# Minibinder mutations against a bacterial FeS cluster biogenesis domain-containing protein

Target: MQPVIQTDIITVSSSAVQAIRELLNERKLEGYALRLFVSGKTCSGYQYGMSLDDAIAESDISFDADGIKVVVDNASIDYLKGAKLDFIDDERGKGFLVDNPNLALSCSCDSGGDGGGCCS

Starting binder: SREERAFMRRILRLQAEYAERHYGYAQVTALLIKAPGRADVMLNMISKDRRILFSIELPLDEVRRILEEAKSADEFIEALRRAYAALRQ

Computed backbone of the complex, before any changes:
């Protein structure tokens, strides 16, 4: 196991850290990690799955974000490189948002066809 | 956990289909909160302008039931919306 965690892969905003910390506290999930993975992509961008989980596999990539343990699925790491996890709280609701600089790659309008506009 | 991952992938796919059809661009997320004795799922769709388009939180069992009954993304999301409204009363 490596004790050193690389943090330049994903940035977690202060608002997201605070929201996650509040969830962990409210649900009494001390020691749980936030797992983040990419499920797929469409013209609307990447689809992000998350879980609060106490199990970390040896193949997972983990790091600390201001006291929150974050775990990324190995298959998702390339899609999440340079991304920022943020949290939105407005009058319509609350939710986590991933600001991903690779968004232009989420919908390819090249050799993949032309269905429904710029995506196949 | 693997069953949970597959479940999450299925609901994310339906969210994405719905969002693409009804909102064009929207980021979809699903958060599974696994606490002892209870599990909840939070689903969100957020616009490019960072506005909440859809936000619900429901017991995992309820989301599973709706997923099994729904025959389309539209049916799935609209059933979630009704269940969330009913839960809030």

All structures and binding effects here are computed predictions, not measurements.

## Trial 1: R5F + A16M

With R5F + A16M, predicted affinity is essentially unchanged. On the binder's first helix, Phe5 keeps arginine's contact with target Phe37. It gives up a salt bridge to target Asp73 but escapes the like charge of target Arg35, effects that may cancel. Met16 meets target Gln47 as alanine does.

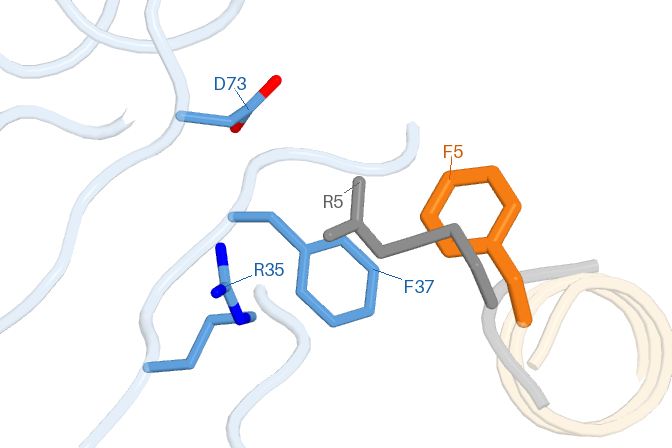
R5F near target Arg35, Phe37 and Asp73, with the old side chain gray, the new one orange and target residues blue. These views use one predicted model apiece and draw its polar contacts as dashes; some don't hold up in repeat predictions, and the text doesn't count them.

## Trial 2: R13W + Y25M + E57D

R13W + Y25M + E57D leaves the modelled interaction about the same. Binder Trp13 reaches target Thr42, and loop residue Met25 preserves the contact with target Ser44. The shorter Asp57 loses the salt bridge to target Arg27.

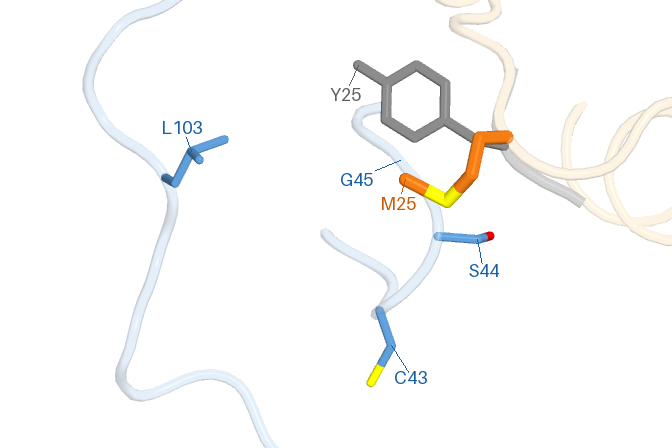
Y25M beside target Cys43, Ser44 and Gly45.

## Trial 3: Y25R + L32T

The Y25R + L32T variant is predicted to bind about as tightly as the baseline. Binder Arg25 only grazes target Ser44. On the binder's first strand, Thr32 loses leucine's contact with target Ser51 but retains the backbone hydrogen bonds to target Met50 and Leu52, which may matter more.

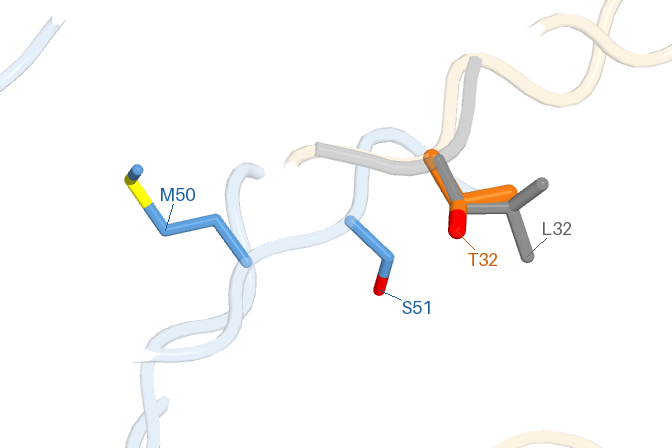
L32T with target Met50 and Ser51.

## Trial 4: T29N + K34P

T29N + K34P increases predicted affinity and becomes the baseline. On the binder's first strand, Asn29 keeps threonine's contact with target Tyr48, reaches target Met50 and hydrogen bonds to the backbone of target Phe96. In the following loop, Pro34 trades a salt bridge with target Asp53 for contact with target Leu29, Tyr32 and Leu52. Its compact, nonpolar ring plausibly suits that hydrophobic patch, though either mutation could drive the gain.

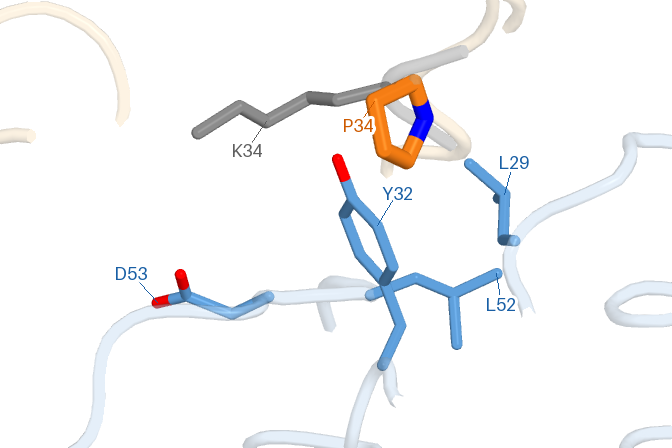
K34P among target Leu29, Tyr32, Leu52 and Asp53.

## Trial 5: R5N + A30G

Predicted affinity holds steady with R5N + A30G. Binder Asn5 loses both charge interactions and merely brushes target Phe37. Gly30 still hydrogen bonds to target Tyr48 and Met50, since strand pairing uses the backbone.

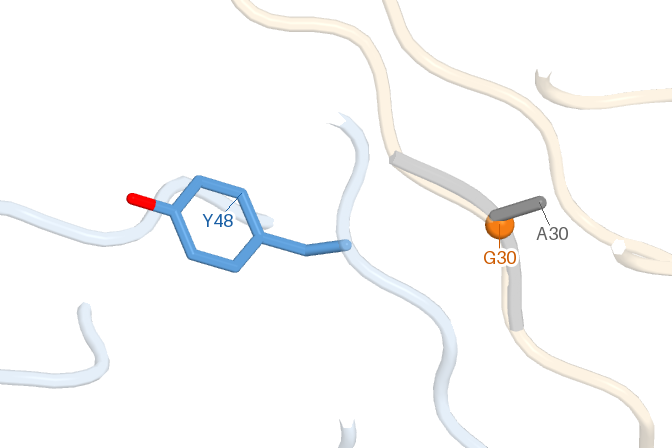
A30G next to target Tyr48.

## Trial 6: R5W + L31F + E57I

R5W + L31F + E57I makes little difference to predicted binding. Binder Trp5 lies against target Phe37 and Asp73 without a salt bridge, and Ile57 stays marginal to target Arg27. Phe31 retains leucine's partners, target Met50, Ser51 and Phe96, and extends to Leu23, Leu34 and Leu52. This hydrophobic site apparently accepts a ring, but the added contact brings no net gain.

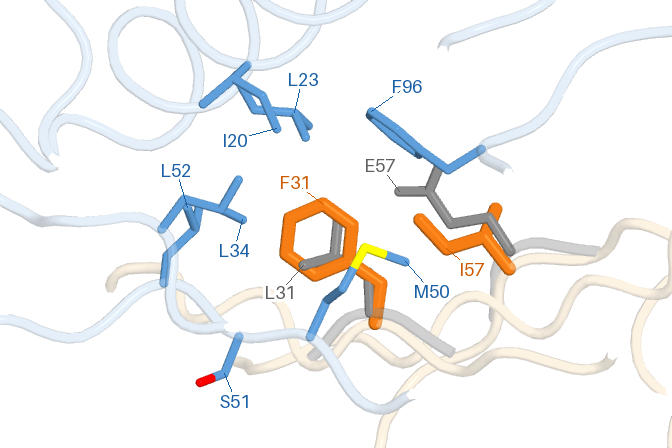
L31F and E57I, with target Leu23, Leu34, Met50, Leu52 and Phe96.

## Trial 7: E4N + Y25F + I52M

E4N + Y25F + I52M is predicted to bind more tightly, so all three carry forward. Binder Phe25 settles against target Ser44, which tyrosine only skims in the previous baseline. In another binder loop, Met52 adds target Gly95 to isoleucine's partners Ile88, Gly93 and Lys94. A flexible, unbranched side chain may follow this glycine-rich surface better. Neither Glu4 nor Asn4 makes steady target contact, and no mutation's share is isolated.

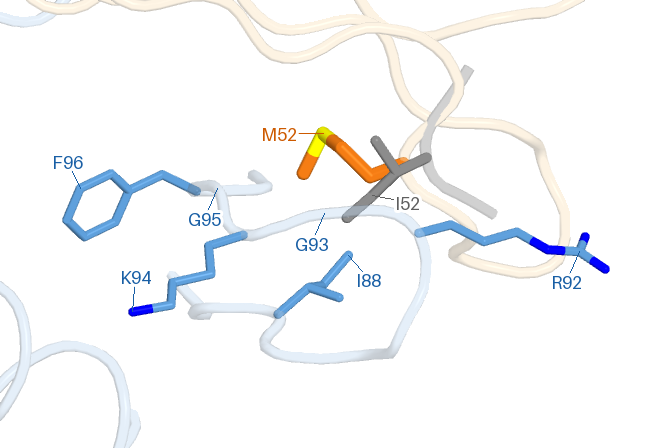
I52M beside target Ile88, Gly93, Lys94 and Gly95.

## Trial 8: R5M + A30M + P36Y

R5M + A30M + P36Y is a comparable predicted binder. Binder Met5 retains only target Phe37, Met30 makes the same backbone bonds as alanine, and Tyr36 finds no lasting partner where proline has little contact anyway.

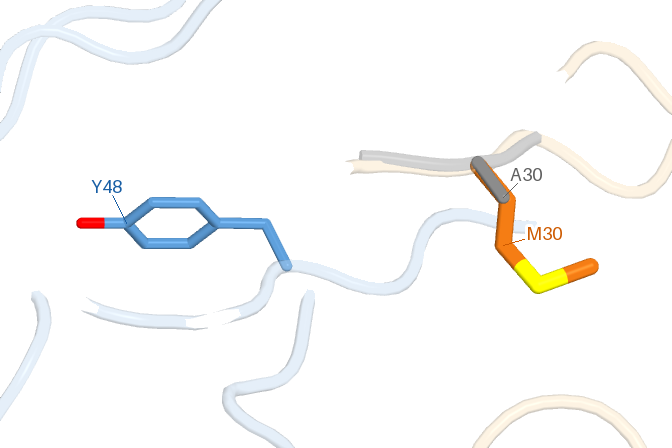
A30M next to target Tyr48.

## Trial 9: L31Q + M52F + S55A

The modelled interaction gets weaker with L31Q + M52F + S55A. Binder Gln31 keeps target Met50 but loses Ser51 and Phe96, and a polar amide probably suits this greasy site poorly. Ala55 lacks the hydroxyl that bonds to the backbone of target Lys94. Phe52 keeps methionine's contacts and adds a backbone bond to target Arg92, making the other mutations likelier causes.

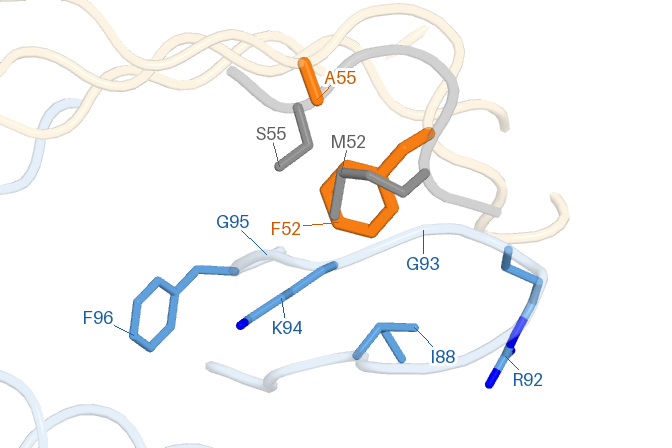
M52F and S55A near target Ile88, Arg92, Lys94 and Gly95.

## Trial 10: V28F + P34Y + M52V

V28F + P34Y + M52V sharply decreases predicted affinity. Binder Tyr34 hardly engages the target Leu29, Tyr32 and Leu52 patch that proline covers. Val52 gains target Arg92 but loses Gly95. Phe28 keeps its strand pairing and reaches target Ser44, while the binder's helix loses contacts through Leu12 and Ala16, perhaps because the bulky ring displaces it.

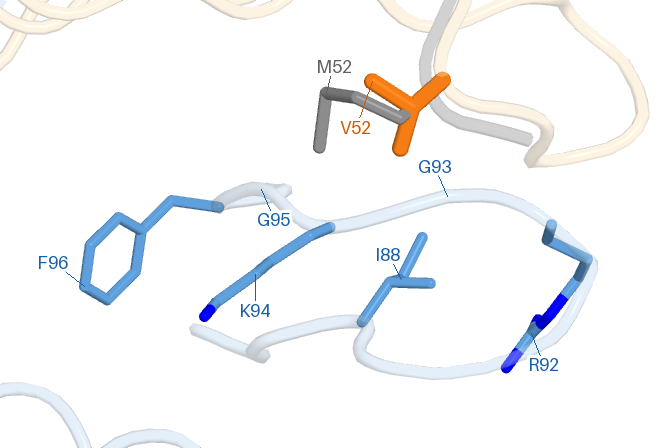
M52V with target Ile88, Arg92, Gly93 and Gly95.

## Trial 11: R13Q + N29P + L32E

R13Q + N29P + L32E is a far poorer predicted binder. Binder Pro29 touches target Phe96 but loses the hydrogen bond to it, along with target Tyr48 and Met50. Neighboring Val28 also loses its backbone bond to target Tyr48, suggesting that proline, which has no backbone NH, distorts the strand. Gln13 remains peripheral and Glu32 keeps leucine's contacts, although its charge could carry a cost.

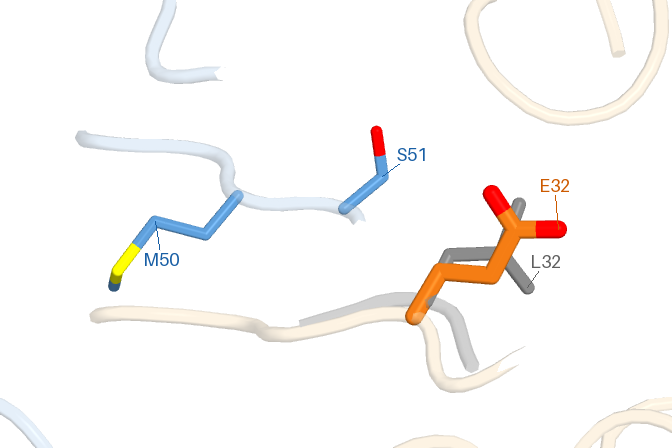
L32E with target Met50 and Ser51.

## Trial 12: N29I + A30Q

With N29I + A30Q, the design is predicted to bind more weakly. Binder Ile29 touches target Tyr48 and Leu97, but loses Met50 and cannot reproduce asparagine's hydrogen bond to Phe96. Gln30 preserves the strand pairing, and that position tolerates glycine and methionine, so Ile29 is the likelier cause.

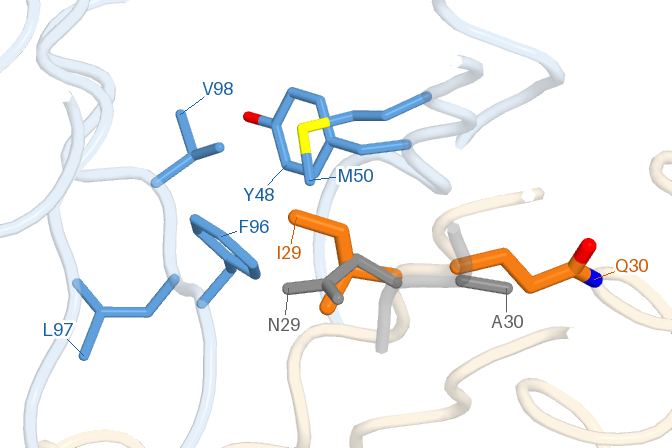
N29I and A30Q near target Tyr48, Met50, Phe96 and Leu97.

## Trial 13: N29R + I33T + I46L

Predicted affinity decreases with N29R + I33T + I46L. The longer binder Arg29 bonds to the backbone of target Tyr46 and Val98 instead of Phe96, while binder Gln27 loses its own bond to Val98, possibly through competition. Thr33 gives up hydrophobic contact with target Leu23 and Leu52, and Leu46 loses target Leu97. Any of these could contribute.

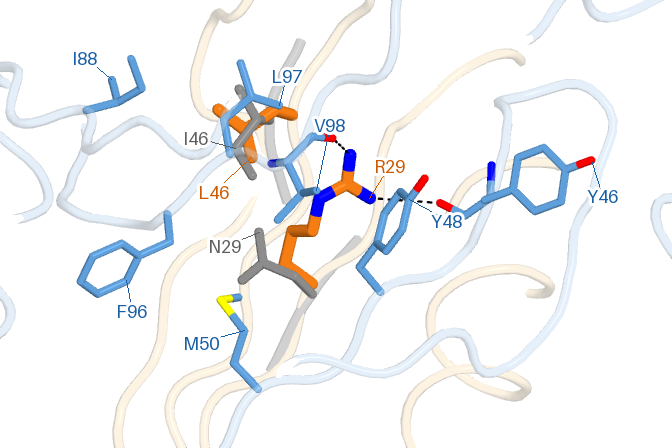
N29R and I46L with target Tyr46, Phe96, Leu97 and Val98.

## Trial 14: R5K + M8E + N44H

R5K + M8E + N44H leaves predicted affinity level. Binder Lys5 keeps the salt bridge to target Asp73. Glu8 retains target Phe37, reaches Gly49 and hydrogen bonds to the Met50 backbone, while binder His44 sits more firmly against target Gly95 and Phe96. The contacts don't explain the lack of gain.

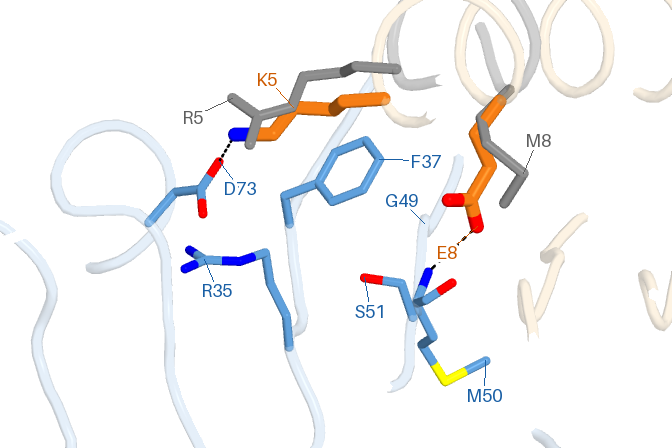
M8E and R5K near target Phe37, Gly49, Met50 and Asp73.

## Trial 15: L32M + E57G

For L32M + E57G, the modelled interaction is about as strong as before. Binder Met32 loses target Ser51 but keeps its backbone bonds. Gly57 forfeits the salt bridge to target Arg27, which again looks dispensable.

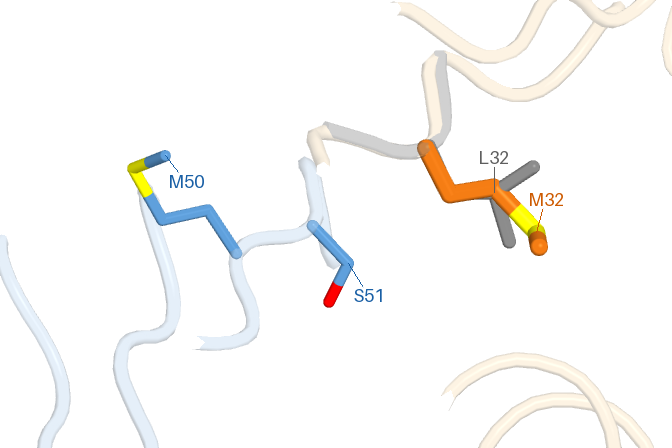
L32M with target Met50 and Ser51.

## Trial 16: V28A + N29F

V28A + N29F is a poorer predicted binder. Binder Ala28 stays paired with target Tyr48 but loses Gln47. Phe29 spreads across target Tyr48, Met50 and Phe96 through Val98, yet lacks asparagine's hydrogen bond, and binder Leu31 and Ile33 lose target Phe96 and Leu52, respectively. The ring may crowd its neighbors.

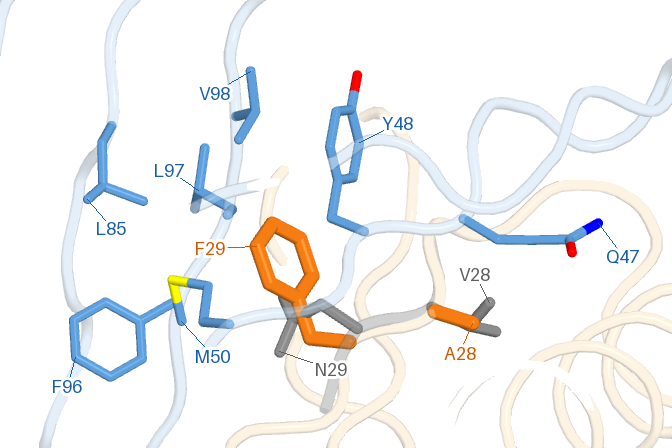
N29F and V28A among target Gln47, Tyr48, Met50 and Phe96.

## The final design

The best design comes from trial 7 and carries E4N + Y25F + T29N + K34P + I52M. It is predicted to bind far more tightly than the start, with a confidently modelled interface.

Final binder: SRENRAFMRRILRLQAEYAERHYGFAQVNALLIPAPGRADVMLNMISKDRRMLFSIELPLDEVRRILEEAKSADEFIEALRRAYAALRQ

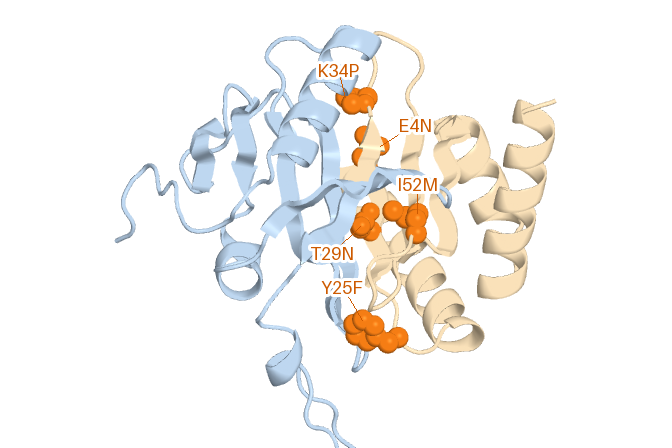
The final complex, with the target pale blue, the binder pale orange and side chains that differ from the start as orange spheres.

## What this target wants

The predictions favor an intact binder strand, with positions 28, 30 and 32 pairing with the backbone of target Tyr48, Met50 and Leu52. Side chains at 30 and 32 have some latitude. At 29, they favor a small polar residue, asparagine, that bonds to the backbone of target Phe96. Every variant replacing it with proline, isoleucine, arginine or phenylalanine is predicted to bind more weakly, though each carries other mutations.

Around that strand, the favored designs have valine at 28, leucine or phenylalanine at 31, isoleucine at 33 and proline at 34, with the last three covering hydrophobic target surface. They also have Phe25 against target Ser44, flexible Met52 along target Gly93 to Gly95, and Ser55 bonding to target Lys94.

The salt bridges from binder positions 5 and 57 appear optional. The predictions argue against proline within the paired strand and, more tentatively, against polar residues at 31 or 33 and bulky rings at 28 or 34.